Changing a minibinder against an unannotated Verrucomicrobiota protein

Target sequence: MSYSLVFTRLEIPADDELALRWVKNKFQAHYDDERAPHSIFQRLHDALVDRFPCLSTLPEHERDDAVWVDGPLINNFSHDLAIVAFHFTRVEDVMPFVVETALKVGCTVFDLQGMNVYRPKHDSRN

Starting binder: MLTEKMQLAVDMAEIMAEFAYNVFKRKVKENAGNPEKIKKAKRSYIKDLEDAAQMVLDQIEKEEQ

Predicted structure:
């Protein structure tokens, strides 16, 4: 079983249910987007794989410790959206890091199984 | 029968299924000529679809409580 998160750098509806419907509709174009990942998504990707290496870069005997269900992880990042999935047994340690990291770079996180939306805060100098 | 929460669960499961299919397509392409890796990719894809369906069924059960 895997746990999936979608990220966007775009502005989304303020209401969580509308935002979840928005991402479903936006995701229809995700695999047709031939543009390179936006620089924000490159930064997100690099932070994620720095902590939890890509499956494709691990020796075969270490792949059982991989958190991601597929690799290279960057292949699921487009210009406007990204998606990752990790093993369900790793939710308690992987998910908090992934959500925090995405929010720090300014991405919204859609928790597909939980039907939750995690929004970056407006820039606060406090 | 179908509440807003159940419809949202279906919508999220559709994203999960589309993602699973694209991962599967990539693995088949990358492992052309390796039938054991393709067989493993097929099993993983089926499991991913079962997990998406189970999420919807779990939401239906919650709504019936």
């Amino acid at each position: 079983m895997s746990y999936s998160l979608v990220f966007t750098r775009l502005e989304i509806p303020a209401d969580d249910e509308l935002a979840l419907r928005w991402v479903k509709n936006k995701f229809q174009a995700h695999y047709d987007d031939e543009r390179a990942p936006h620089s924000i998504f490159q930064r997100l990707h690099d932070a994620l794989v720095d902590r939890f290496p890509c499956l494709s870069t691990l020796p075969e005997h270490e792949r059982d410790d991989a958190v991601w269900v597929d690799g290279p992880l960057i292949n699921n990042f487009s210009h406007d959206l990204a998606i990752v999935a990790f093993h369900f047994t790793r939710v308690e340690d992987v998910m908090p890091f992934v959500v925090e990291t995405a929010l720090k770079v300014g991405c919204t996180v859609f928790d597909l199984q939980g039907m939750n939306v995690y929004r970056p805060k407006h820039d606060s100098r406090n | 029968m179908l509440t807003e929460k159940m419809q949202l669960a279906v919508d999220m499961a559709e994203i999960m299924a589309e993602f699973a299919y694209n991962v599967f397509k990539r693995k088949v392409k990358e492992n052309a000529g390796n039938p054991e890796k393709i067989k493993k990719a097929k099993r993983s894809y089926i499991k991913d679809l079962e997990d998406a369906a189970q999420m919807v069924l779990d939401q239906i059960e919650k709504e019936e409580q």

All structures and outcomes described here are computed predictions that no measurement has verified.

1. Does the candidate with E14W and I15R retain less affinity for the target than the starting binder? Prediction: Yes, far less. The binder's W14 loses the salt bridge to target K24, while R15 keeps touching target K24 and F27 but gives up V23 and L112. A charge probably suits this largely hydrophobic patch poorly. The starting binder remains the working design.

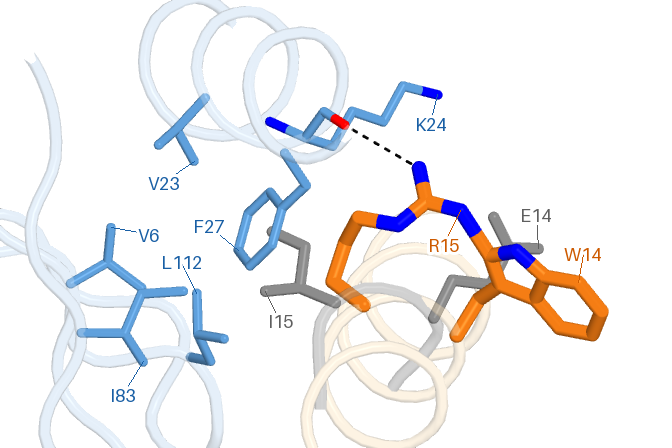
I15R and E14W near target V23, K24, F27 and L112, with old side chains gray, new ones orange and target residues blue. Each close-up shows one of several predicted models, with close polar atoms joined by dashes; the text goes by what most predictions agree on, which may be fewer bonds.

2. For binding, is the candidate with L8I, F19H and N31D an upgrade or a downgrade? Prediction: An upgrade. The binder's I8 keeps target E17 and R21 and adds hydrophobic contact with L20 and M115. Binder H19 loses target A85 but packs against and hydrogen-bonds to Y31. Either gain could be responsible, while binder position 31 has no lasting contact. This becomes the working design.

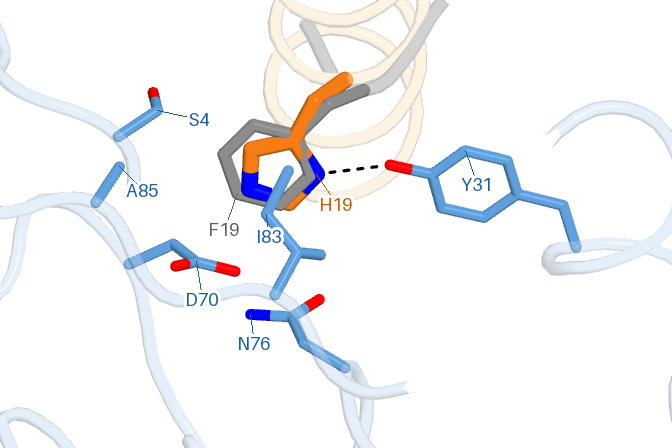
F19H among target Y31, N76, I83 and A85.

3. Could you say whether the binder attaches better after E4K and A9L? Prediction: No, it attaches less well. The binder's K4 escapes repulsion from target E17 but loses a salt bridge to R21, and binder L9 now rests against target M115. The lost bridge or the added bulk may be the cost. Neither change is kept.

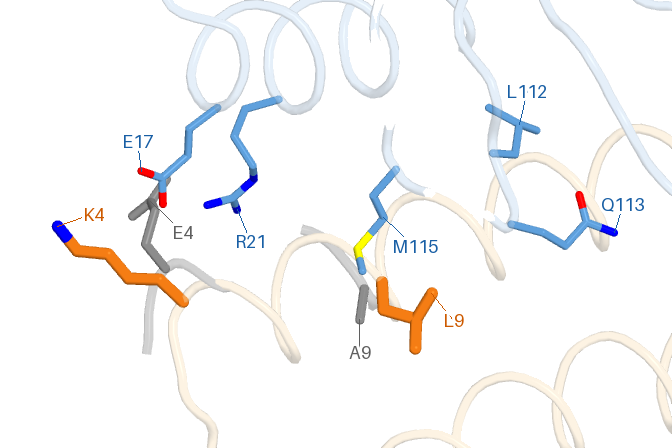
E4K and A9L near target E17, R21 and M115.

4. Does the candidate with D11Q and M12L retain less affinity than the working design? Prediction: Yes, it retains less. The binder's neutral Q11 loses salt bridges to target R21 and K24. Binder L12 keeps target L20 and L112 and adds M115, so the missing charge seems the likelier cause. Both changes are dropped.

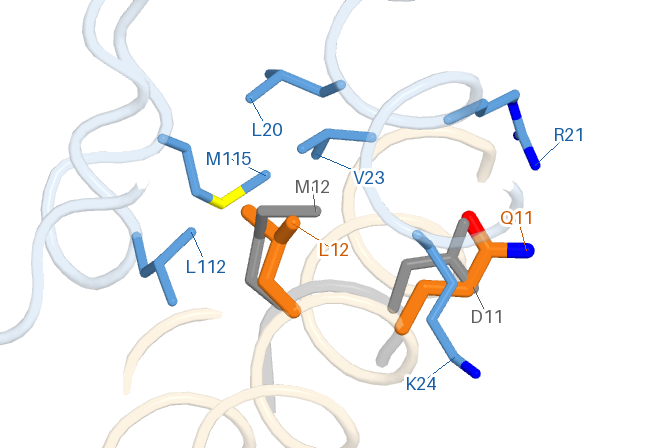
M12L and D11Q near target L20, R21, K24 and L112.

5. Is combining M12K, V23P and M55F an upgrade or a downgrade for binding? Prediction: A large downgrade, and the binder cannot be placed reliably. Previously, binder M12 touched target L20 and L112, binder V23 touched target D70, and binder M55 touched target Q113 and M115. A buried lysine or a helix-breaking proline could each be damaging. The working design stands.

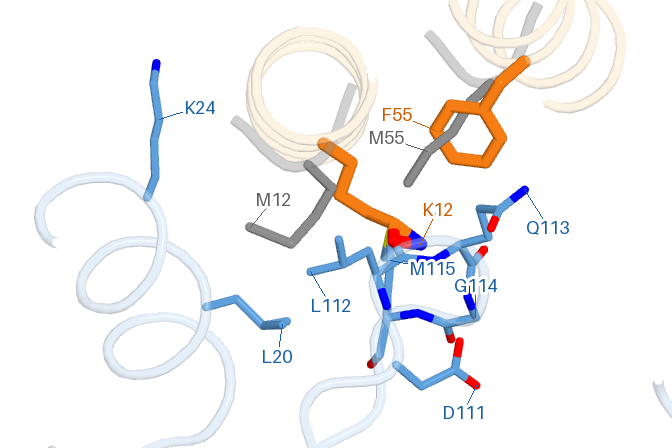
M12K and M55F with target L20, L112, Q113 and M115.

6. After E14D and E30R, does the binder attach better? Prediction: No, about as before. The binder's shorter D14 still forms the salt bridge to target K24, suggesting that either acid serves. Binder position 30 trades a faint contact with target G71 for a place near the like-charged R63. Neither change is carried forward.

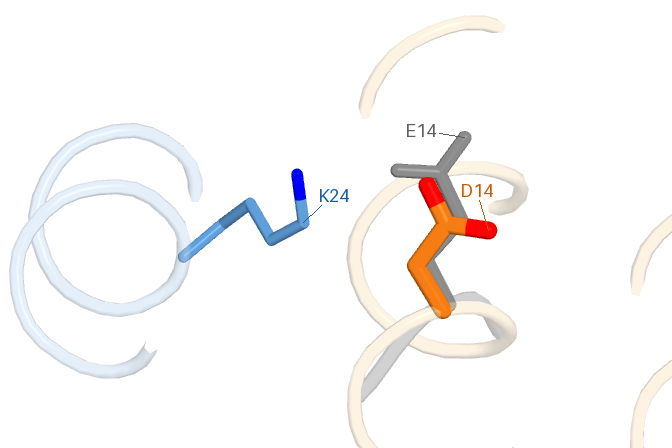
E14D beside target K24.

7. Do I15Y and N22E leave the binder with less affinity? Prediction: Yes, it retains less. The binder's Y15 adds target V6 and I83 and a hydrogen bond to H30, while binder E22 still touches target Y31. However, binder Q7, E18 and K27 lose contacts, perhaps because the large ring shifts the helix. The candidate is set aside.

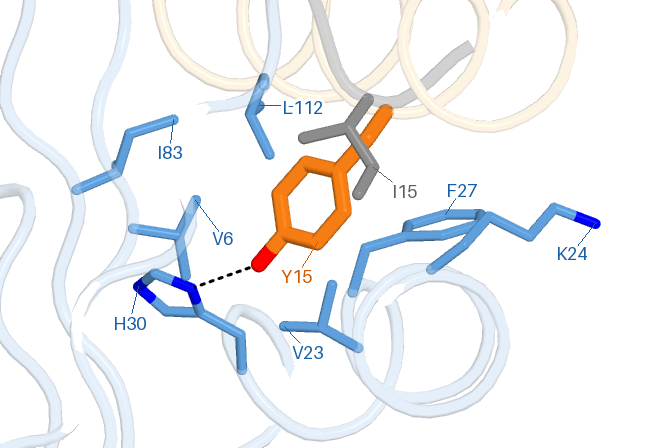
I15Y among target V6, F27, H30 and I83.

8. For binding, do E14L, I15Q and D51E make an upgrade or a downgrade? Prediction: A large downgrade, with no dependable bound arrangement. The changes remove the acid paired with target K24, put a polar group where isoleucine met target V23, F27 and L112, and lengthen the acid beside target M1. The first two seem likelier to hurt. None is kept.

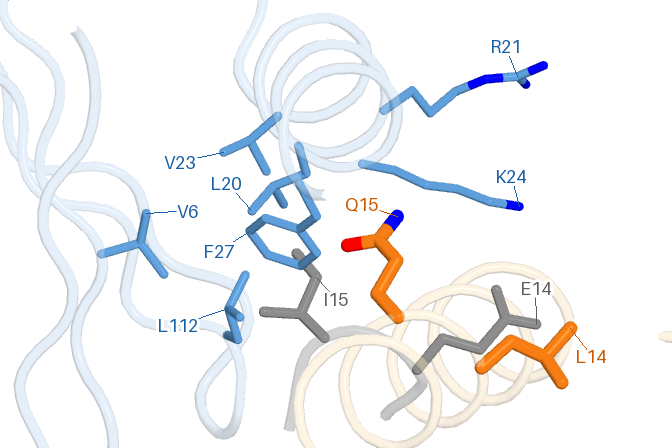
I15Q and E14L with target V23, K24, F27 and L112.

9. Could you say whether E18A and E30I make the binder attach better? Prediction: No, about as before. The binder's E18 lay against target Y31, whereas A18 only grazes it and target F27. Binder I30 has no lasting partner. Both positions appear to contribute little, and the working design stays.

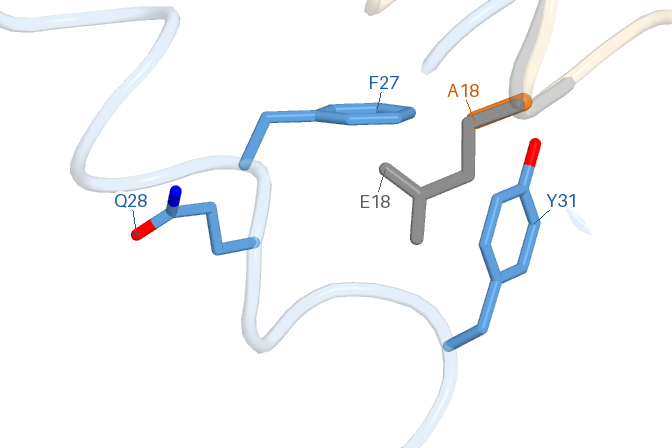
E18A near target F27, Q28 and Y31.

10. Does the candidate with E4P and N22H retain less affinity? Prediction: No, it holds more. The binder's P4 sheds both the repulsion from target E17 and the salt bridge to R21, and proline is often tolerated near the start of a helix. Binder H22 keeps contact with target Y31, possibly helped by its ring, and binder V23 gains target V69. Both changes join the working design.

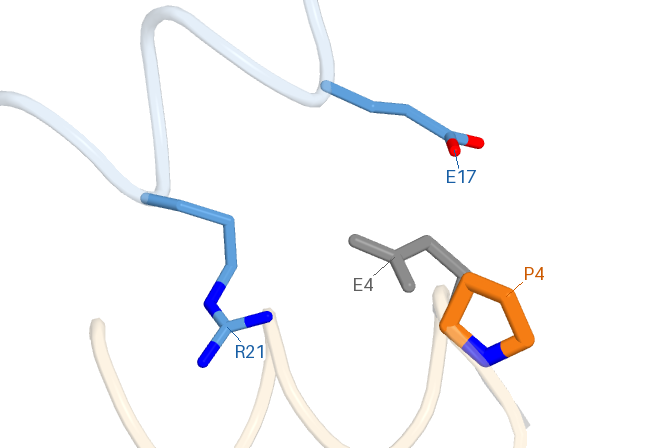
E4P near target E17 and R21.

11. Are D11E, M16R and K27A an upgrade or a downgrade for binding? Prediction: Neither; a sideways move. The binder's E11 preserves the salt bridge to target R21, and binder R16 still lies against target L112 and Q113. Binder A27 loses a hydrogen bond to the backbone of target V69, without evident net cost. None is adopted.

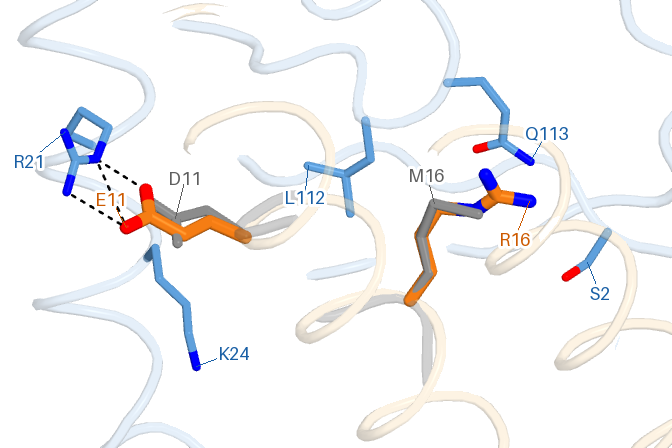
D11E and M16R near target R21, K24, L112 and Q113.

12. Does the binder attach better after A9V, K37Q and M55A? Prediction: No, it attaches less well. The binder's V9 settles against target M115, but Q37 loses a salt bridge to target E60, and the small A55 no longer reaches target Q113 or M115. These losses on the second helix may explain the decline. The changes are discarded.

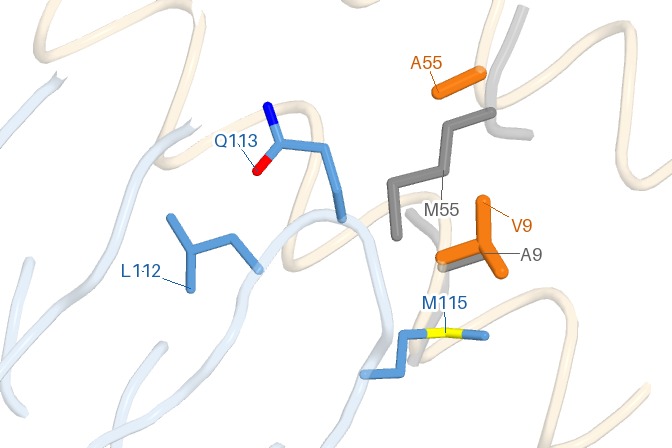
M55A and A9V near target L112, Q113 and M115.

13. With H22V and R26H, does the binder retain less affinity? Prediction: No, about the same. The binder's V22 still touches target Y31. Binder H26 exchanges a salt bridge to target D70 and hydrogen bonds to N75 and N76 for a hydrogen bond to the G71 backbone. The contacts do not explain why this costs so little. The working design is unchanged.

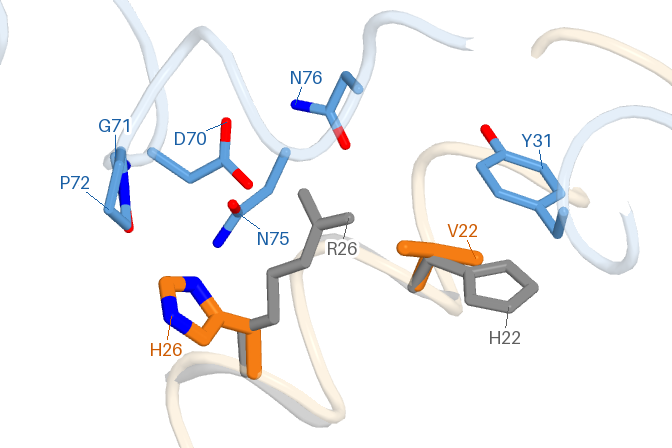
R26H and H22V near target Y31, D70, G71 and N76.

14. For binding, is the candidate with K37Y and D48T an upgrade or a downgrade? Prediction: A downgrade. The binder's Y37 loses the salt bridge to target E60, and T48 loses the hydrogen bond to target S2. That hydrogen bond also disappears in candidates 6 and 9 without harm, which points tentatively to the salt bridge. Neither change stays.

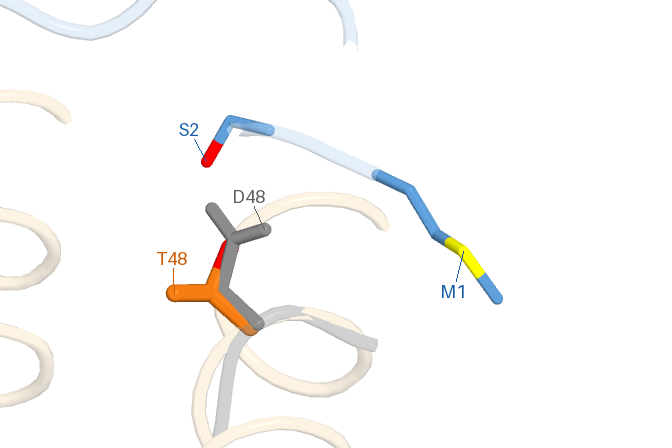
D48T beside target M1 and S2.

15. Could you say whether the binder attaches better with H22L and E30F? Prediction: No, about as before. The binder's L22 rests on target Y31 as histidine did, so a ring seems unnecessary there. Binder F30 merely brushes target R63, gaining little from its hydrophobic surface. Both are left out.

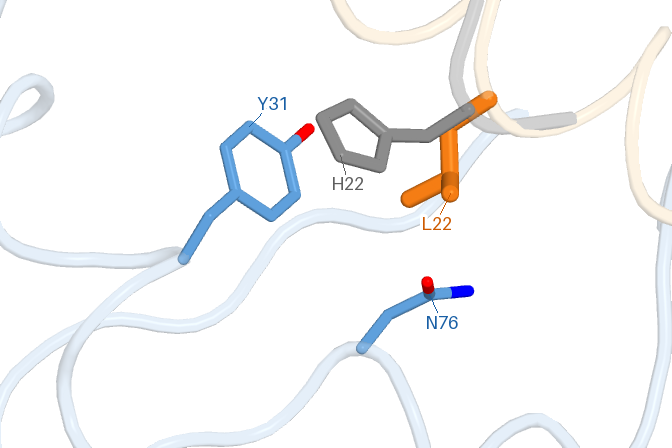
H22L near target Y31 and N76.

16. Does the candidate with D11P and E14D retain less affinity? Prediction: Yes, far less. Binder positions 11 and 14 lose their salt bridges to target R21 and K24, and binder R26 loses its bridge to target D70. Since E14D is tolerated in candidate 6, the likelier cause is proline, which removes a charge and may distort the helix. The working design stands.

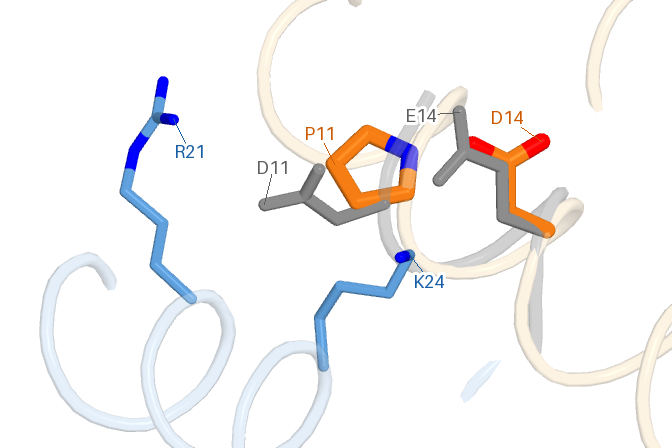
D11P and E14D beside target R21 and K24.

17. Are M16I and D51S an upgrade or a downgrade for binding? Prediction: An upgrade. The binder's I16 keeps target L112 and Q113, and S51 keeps target M1, which binder K47 stops touching. The contacts offer no clear explanation, though a less flexible side chain or the removal of a charge beside methionine might help. Both changes are kept.

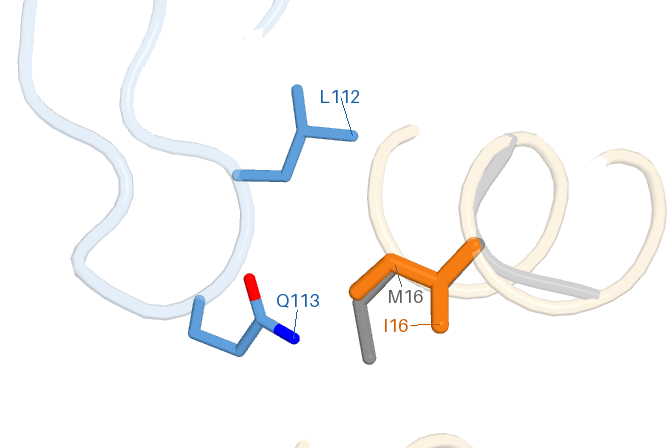
M16I beside target L112 and Q113.

The best design overall is candidate 17, which carries E4P, L8I, M16I, F19H, N22H, N31D and D51S and is predicted to bind far better than the start.

Final sequence: MLTPKMQIAVDMAEIIAEHAYHVFKRKVKEDAGNPEKIKKAKRSYIKDLESAAQMVLDQIEKEEQ

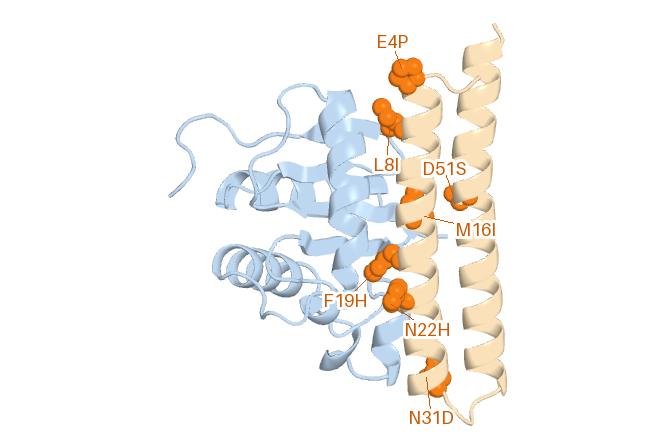
The final complex, with the target pale blue, the binder pale orange and side chains that differ from the start as orange spheres.

The predictions favor a first helix with hydrophobic side chains at binder positions 8, 12 and 15, covering target L20, V23, F27, L112 and M115. Isoleucine appears at 8, 15 and 16 in the best design, and every candidate that replaces I15 fares worse, though always alongside other changes. Acids of either length at binder positions 11 and 14 suit target R21 and K24, and histidine at 19 offers a hydrogen bond to target Y31. On the second helix, the predictions favor keeping binder K37 opposite target E60 and binder M55 against target Q113, and they accommodate a small, neutral serine at 51.

Binder positions 18, 22, 26, 27 and 30 appear more forgiving. The predictions argue against a charge at 12, polar or bulky groups at 15, removing the acids at 11 and 14, and proline within the first helix, although it is accepted near the start at position 4.